# Minibinder edits against an MmcQ/YjbR family protein

The target is an MmcQ/YjbR family DNA-binding protein from Rhizobiaceae.

Target sequence: MRTEDLEKRALGLPGAVESAHFGKRDFRVGNRIFMSLPEAGRAVVKFTPDQQKLFLETEPGVCAAVPGGWGLKGWTSVYFADADEDIIGHVMDTAWRNVAPKTLIKTTAGD

Starting binder: GPTYEEVERLFDRFYEENPDLEDEIDDIAYAFISNEDDPENEEIYARAKRELEELYARRQAERAQ

In silico complex, binder last:
């Protein structure tokens, strides 16, 4: 999956916008970050610990816990370059739902 | 400037002391986590510390009102 495809998919989520912080690109909804792009081929999201556990078990070639205490809190690296687009879509949807305004979540529940 | 470990401990303390600010702290953490091996790491660590301190100062000003 190319970075451009990642961008298009992230910006397709309701209310999503692109921004930057400390010179690194991020994607936001309701002025909260749901995914960052620190480097080519690797994104970062924050999952709950339970969400992270599931993704690490089912997608170990795509998702990895950020090292140390960050990983224990649910921070997760997402290696999207060689990943299936449907898997990356699920990762983004999960991360987006964690911070999105409740109204926007209800609009997407019919999917 | 501050080390990665010093700033990491500061994040841990802020999360523990300010559970109602988790989302605001997360926005700063996204930038900090992403830059562990970046050649500009010292500047990034100092900026993350400053943003956390600014967030703390705003909270303290709110409590004084």
């Amino acid at each position: 999956m190319r970075t451009e495809d990642l961008e298009k998919r992230a910006l397709g989520l309701p209310g999503a916008v692109e921004s930057a912080h400390f010179g690194k690109r991020d994607f936001r909804v309701g002025n909260r970050i749901f995914m960052s792009l620190p480097e080519a081929g690797r994104a970062v999201v924050k999952f709950t610990p339970d969400q992270q556990k599931l993704f690490l078990e089912t997608e170990p070639g795509v998702c990895a816990a950020v090292p140390g205490g960050w990983g224990l809190k649910g921070w997760t690296s997402v290696y999207f370059a060689d990943a299936d687009e449907d898997i990356i879509g699920h990762v983004m949807d999960t991360a987006w739902r964690n911070v999105a305004p409740k109204t926007l979540i209800k609009t997407t529940a019919g999917d | 400037g501050p080390t990665y470990e010093e700033v990491e401990r500061l994040f841990d303390r802020f999360y523990e002391e300010n559970p109602d600010l988790e989302d605001e702290i997360d926005d700063i953490a996204y930038a900090f986590i992403s830059n562990e091996d970046d050649p500009e790491n010292e500047e990034i660590y100092a900026r993350a510390k400053r943003e956390l301190e600014e967030l703390y100062a705003r909270r303290q000003a709110e409590r004084a009102q």

All structures and binding outcomes here come from predictions, and none is measured.

## Helix 2 and the target's F22

Trial 1 changes the binder's D to N at position 27, A to G at position 31 and S to A at position 34. Predicted binding is improved, and this becomes the working design. In helix 2, N27 gives up the salt bridge to target R32 but hydrogen-bonds to the target backbone at N31 and I33. G31 retreats from target H21 and F22, while A34 trades a hydrogen bond to target S36 for contact with K24. Binder N35 now reaches the backbone of target F22, perhaps because glycine allows a closer approach.

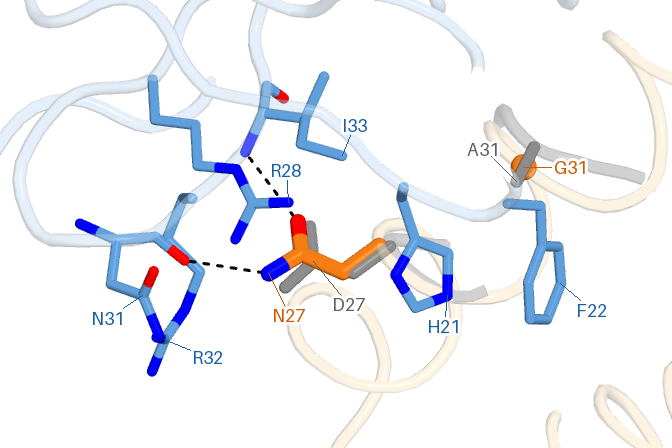
D to N at position 27 and A to G at position 31 near target H21, F22, R32 and I33, with old side chains gray, new ones orange and target residues blue. Throughout, dashed lines are the polar contacts of just the one model drawn; some don't hold up in repeat predictions, and the text doesn't count them.

Trial 2 changes E to F at position 24, A to Q at position 34 and R to L at position 47. Predicted binding is about unchanged, so the working design stays. Binder F24 lies against target R32 without the former salt bridge, Q34 only grazes target K24, and L47 keeps the contact with target F22.

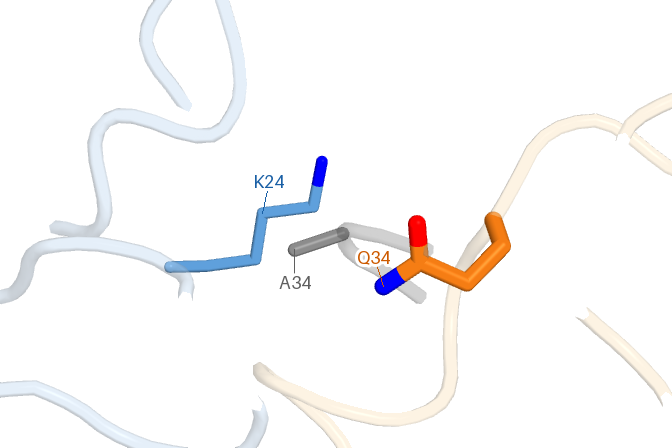
A to Q at position 34 beside target K24, with the old binder laid onto the new pose.

Trial 3 changes N to D at position 27, I to V at position 44 and R to L at position 47. The calculation favors the set, and all three are carried forward. The restored D27 again pairs with target R32 and makes a backbone hydrogen bond with H21. V44 and L47, in helix 3, still rest on target F22, now joined by binder I28. Both the charge pair and the more nonpolar cover for that ring could contribute.

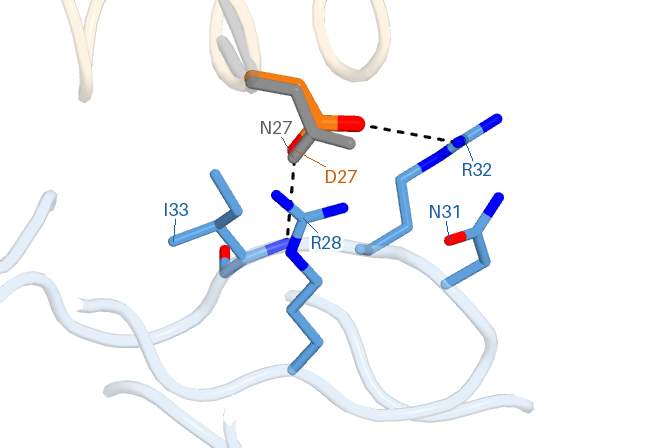
N to D at position 27 near target R28, N31, R32 and I33.

## Helix 2 against the target's strands

Trial 4 changes D to G at position 23, Y to A at position 30 and Y to K at position 45. Predicted affinity is far lower, and the binder cannot be placed reliably. Binder D23 had touched target R32, and Y45 had no steady partner. Y30, however, had nestled among target I33, M35, S36, V44, V45 and W75, hydrogen-bonding to the backbone of F34 and K46. Its removal is the likeliest cause.

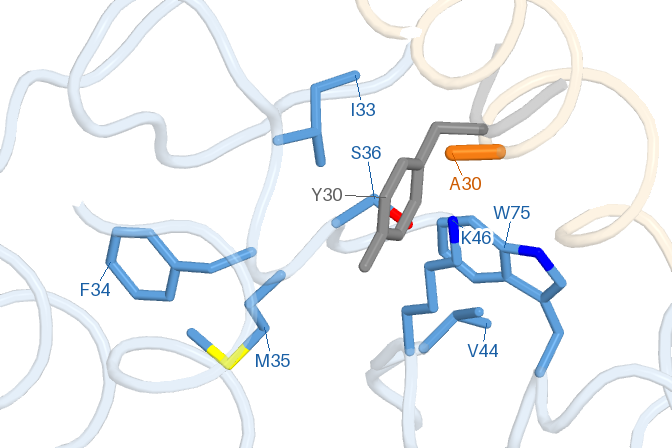
Y to A at position 30 among target I33, M35, V44, K46 and W75.

Trial 5 changes D to W at position 26, Y to M at position 30 and A to L at position 34. The predicted loss is large, again without a dependable structure. Methionine lacks the ring and hydroxyl of binder Y30, and tryptophan cannot replace the salt bridge from binder D26 to target K46.

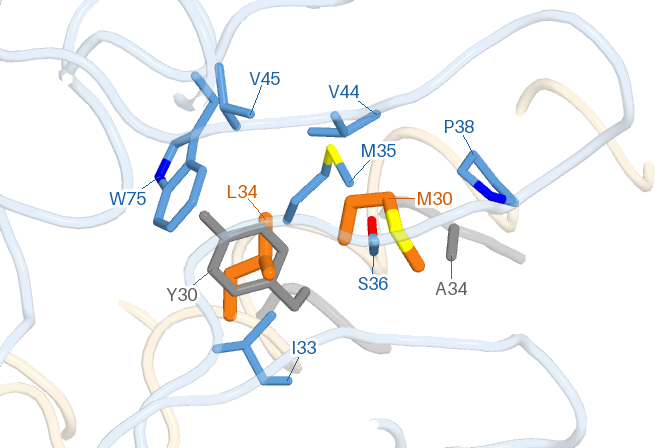
Y to M at position 30 and A to L at position 34 near target I33, S36, P38 and W75.

Trial 6 changes Y to L at position 30, N to T at position 35 and L to K at position 47. The calculation strongly disfavors them. Binder L30 touches target I33, S36 and W75 but misses V44 and V45 and makes no backbone hydrogen bonds, suggesting it fills only the pocket's entrance. In the binder's 35 position, threonine also loses the hydrogen bond to target F22.

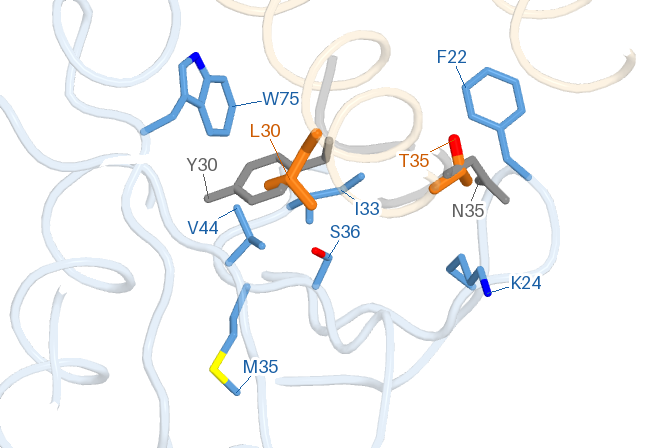
Y to L at position 30 and N to T at position 35 near target F22, K24, I33 and W75.

## Contacts with the target's H21, F22 and W70

Trial 7 changes D to E at position 26, G to N at position 31 and A to I at position 48. Predicted binding is much reduced. The longer binder E26 switches its salt bridge from target K46 to R32. Binder N31 gains a hydrogen bond to target H21 and I48 stays on F22, but binder Y4 and E8 lose contacts with target W70. The added bulk may shift the binder's seating.

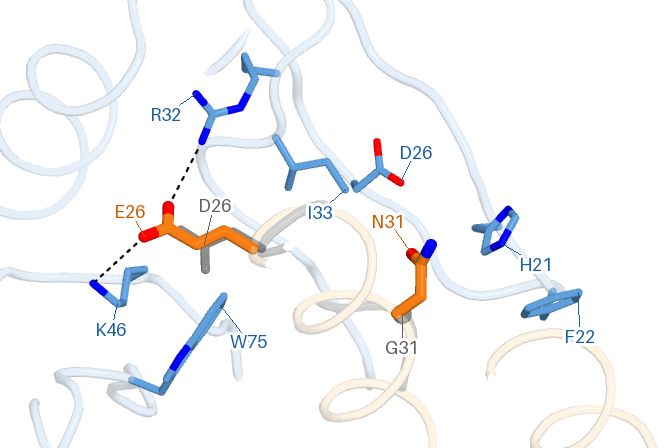
D to E at position 26 and G to N at position 31 near target H21, F22, R32 and K46.

Trial 8 changes D to E at position 12, I to V at position 28 and F to H at position 32. These edits are expected to hurt. In helix 1, E12 loses the salt bridge to target K73 despite keeping its charge. Binder V28 and H32 still meet target F22 and W70, respectively, but probably offer those rings less nonpolar surface.

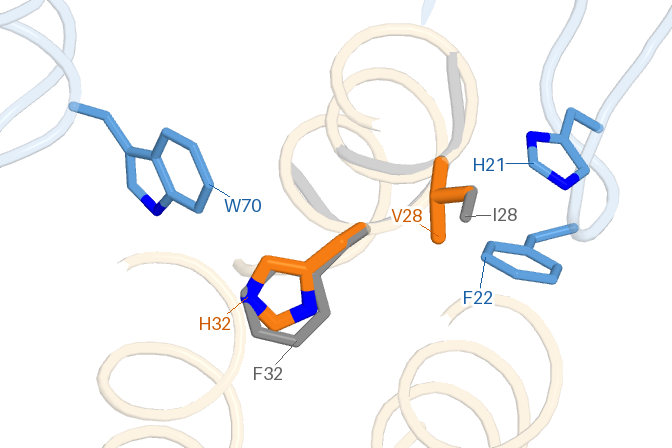
I to V at position 28 and F to H at position 32 near target H21, F22 and W70.

Trial 9 changes F to W at position 11, G to Q at position 31 and N to H at position 35. Predicted affinity falls sharply. Binder W11 and H35 preserve the old contacts, and Q31 presses on target H21 and F22. Yet binder I28 and A48 leave F22, and D27 loses its backbone bond with H21, as though glutamine wedges the surfaces apart.

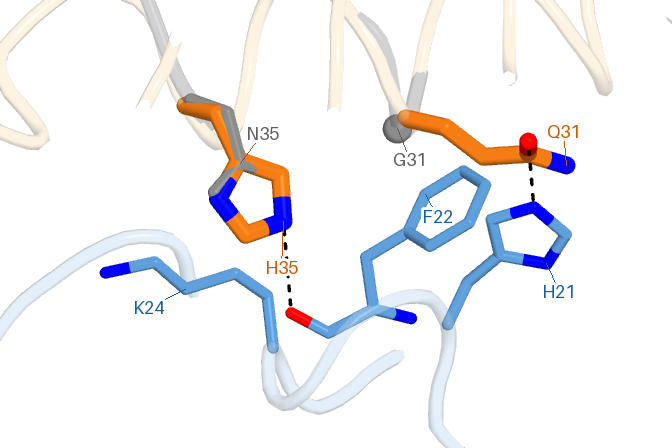
N to H at position 35 and G to Q at position 31 beside target H21, F22 and K24.

## The central pocket and its rim

Trial 10 changes D to E at position 27, Y to L at position 30 and D to R at position 37. The result is a large predicted loss. Binder E27 pairs with target R28 instead of R32 and drops the hydrogen bond to the I33 backbone. L30 again fills the pocket incompletely, and the binder's loop position 37 has no lasting target contact before or after.

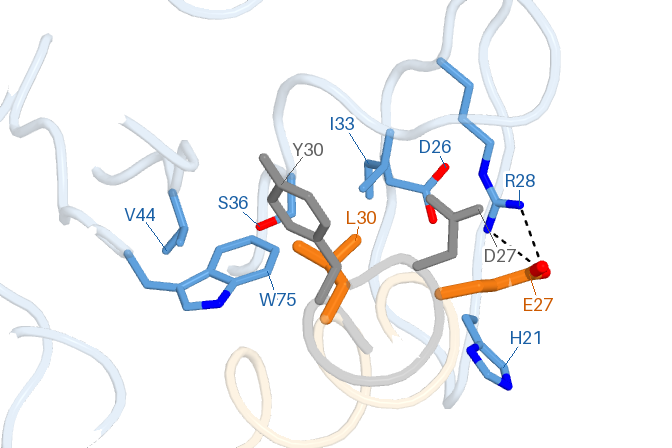
Y to L at position 30 and D to E at position 27 near target H21, R28, I33 and W75.

Trial 11 changes I to Y at position 28, Y to W at position 30 and V to Y at position 44. The set is heavily disfavored by the calculation. Binder W30 contacts the pocket broadly but lacks tyrosine's hydrogen bonds to the target backbone, so filling the space appears insufficient. Binder Y28 also leaves target F22, though Y44 stays against it.

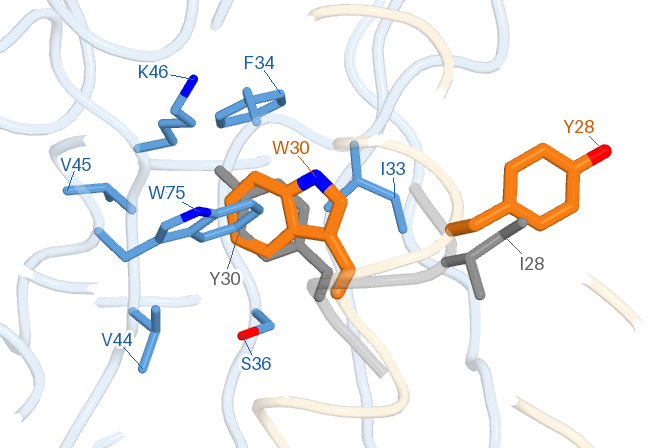
Y to W at position 30 and I to Y at position 28 near target I33, F34, K46 and W75.

Trial 12 changes E to T at position 8, I to D at position 33 and N to S at position 35. Predicted affinity is essentially level, and the edits are not kept. Binder D33 leaves target W70 and W75 for salt bridges with K24 and R42. Binder S35 hydrogen-bonds to target R42, and T8 to W70. These polar contacts may offset the lost packing.

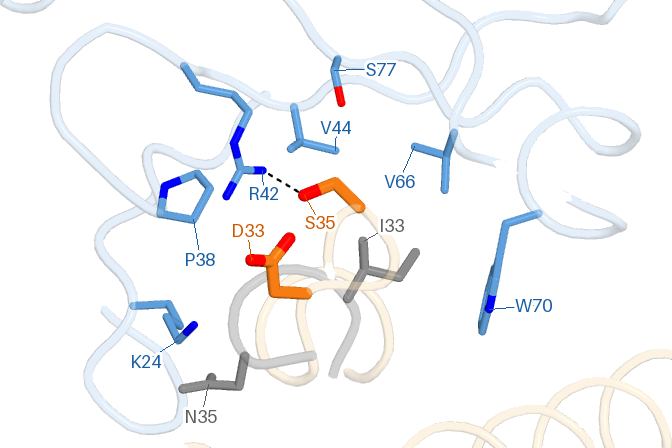
I to D at position 33 and N to S at position 35 near target K24, P38, R42 and W70.

Trial 13 changes D to W at position 12, E to Q at position 24 and D to Y at position 26. They are expected to hurt considerably. The three acids had formed salt bridges with target K73, R32 and K46, respectively. Binder W12 now lies on target G69, W70 and K73, and Y26 on K46 and W75, while Q24 loses contact. Aromatic packing seems a poor substitute for charge pairing here.

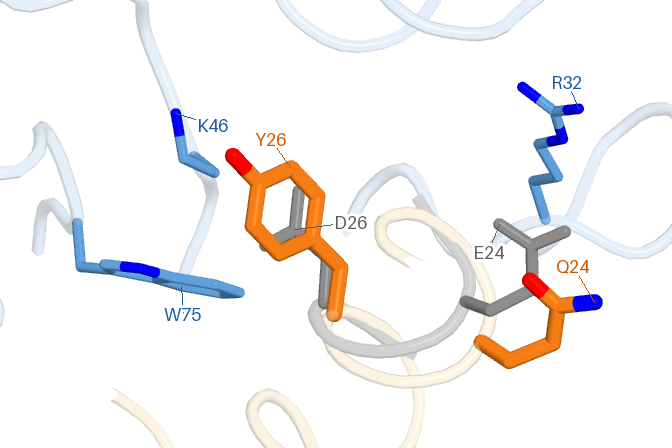
D to Y at position 26 and E to Q at position 24 near target R32, K46 and W75.

Trial 14 changes Y to H at position 15, I to T at position 28 and Y to E at position 30. Predicted binding drops steeply. Binder E30 hydrogen-bonds to target S36 but abandons the deeper contacts, and its charge probably suits the largely nonpolar pocket poorly. Binder H15 loses target K73, while T28 remains on F22.

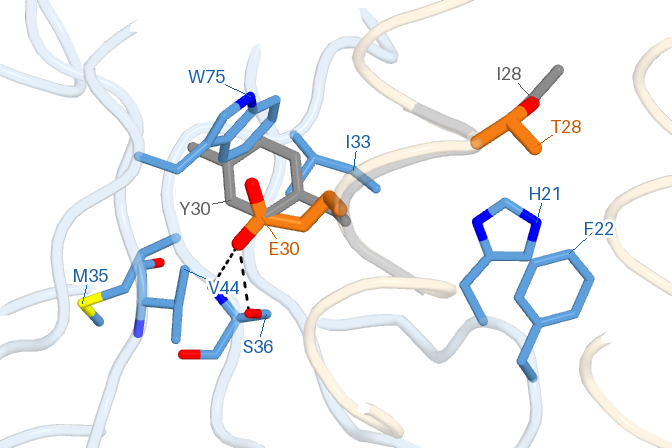
Y to E at position 30 and I to T at position 28 near target F22, I33, S36 and W75.

Trial 15 changes D to Y at position 26, D to M at position 27 and F to R at position 32. Predicted affinity is much lower, and no trustworthy complex emerges. The edits remove the acids facing target K46 and R32 and the ring facing W70, so retaining binder Y30 is apparently not enough.

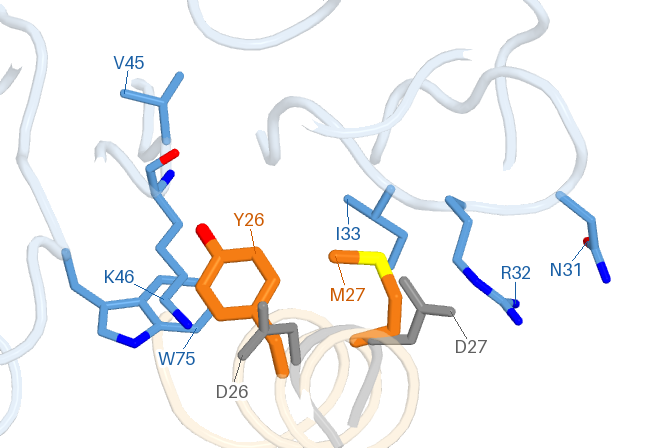
D to M at position 27 and D to Y at position 26 near target R32, K46 and W75, with the variant laid onto the earlier design's pose.

## The flanks of the interface

Trial 16 changes Y to L at position 4, Y to F at position 15 and E to M at position 51. The calculation disfavors this by a wide margin. Binder L4 loses the hydrogen bond to target W70, and F15 no longer touches K73. In helix 3, M51 keeps target F22 but loses the hydrogen bond to H21. Each edit removes a polar group, which may have helped orient the binder.

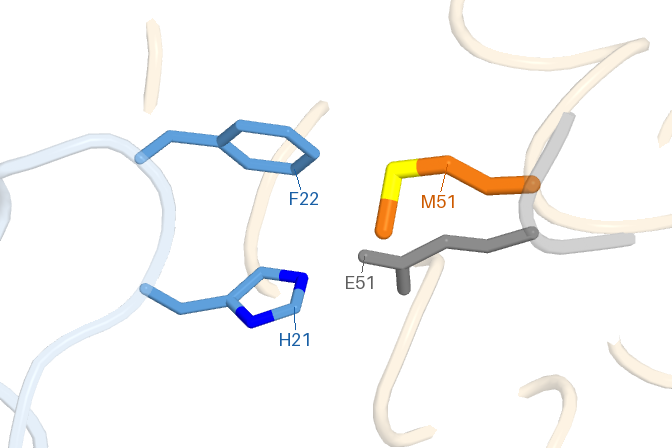
E to M at position 51 beside target H21 and F22.

Trial 17 changes G to W at position 31, A to V at position 34 and L to I at position 47. A large loss is predicted. Binder W31 lies against target H21 and F22, but the backbone hydrogen bonds from binder D27 and N35 to those residues disappear, again suggesting crowding. Binder V34 loses target P38, while I47 stays on F22.

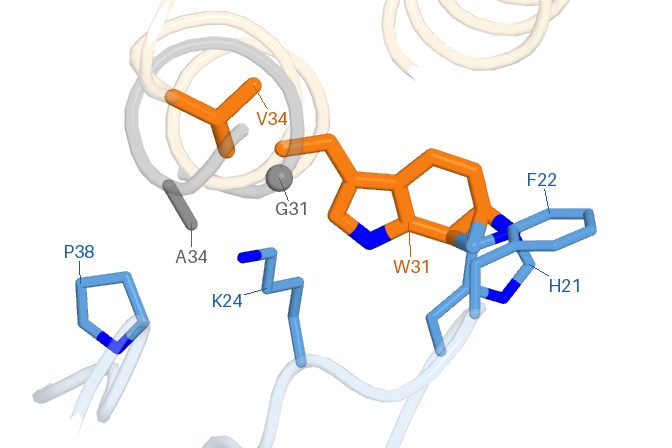
A to V at position 34 and G to W at position 31 near target H21, F22, K24 and P38.

Trial 18 changes F to L at position 14, N to M at position 18 and D to G at position 23. This gives a predicted gain and becomes the working design. Binder positions 14 and 18 have no steady target contact in either form, and G23 merely brushes target R32, where D23 had rested. The contacts do not explain the gain.

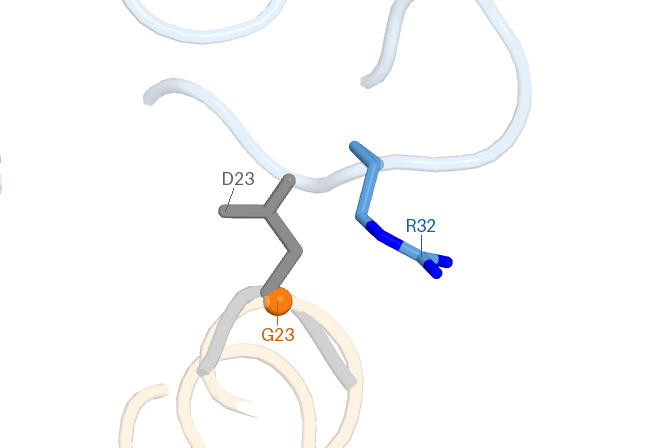
D to G at position 23 beside target R32.

## The resulting complex

The best design overall comes from trial 18. Its predicted binding is far better than the starting binder's, and its interface is modelled confidently. It differs from the start by L14, M18, G23, G31, A34, V44 and L47, whose individual effects are not isolated.

Final binder: GPTYEEVERLFDRLYEEMPDLEGEIDDIAYGFIANEDDPENEEVYALAKRELEELYARRQAERAQ

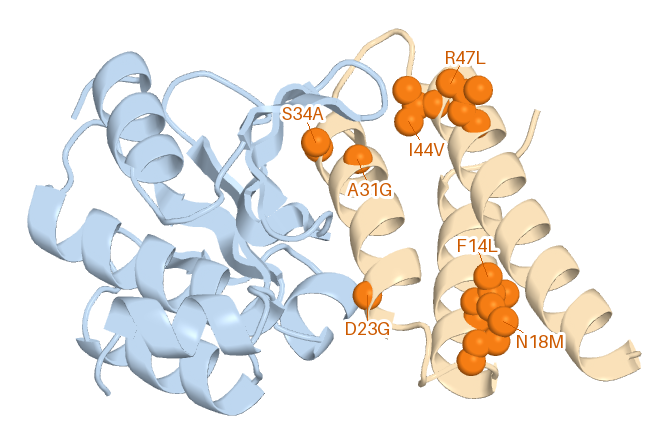
The whole final complex, with the target pale blue, the binder pale orange and side chains that differ from the start as orange spheres.

## What the target wants from a binder

The predictions favor tyrosine at binder position 30, where it combines packing in the target's pocket with hydrogen bonds to the backbone of F34 and K46. Every set that replaces it brings a large predicted loss.

Around this anchor, they favor short acids: binder D26 for target K46, D27 for R32 and D12 for K73. Even glutamate changes or loses these pairings. Binder positions 24 and 33 appear more tolerant.

Against target F22, the favored binder surface is nonpolar I28, V44, L47 and A48, with glycine leaving room at position 31. Binder F11 and F32 cover target W70, while Y4, N35 and E51 supply flanking hydrogen bonds.

The predictions argue against replacing binder Y30, adding bulk at position 31, or trading the acids at positions 12, 26 and 27 for large nonpolar side chains. Because the edits come in groups, these preferences remain inferences.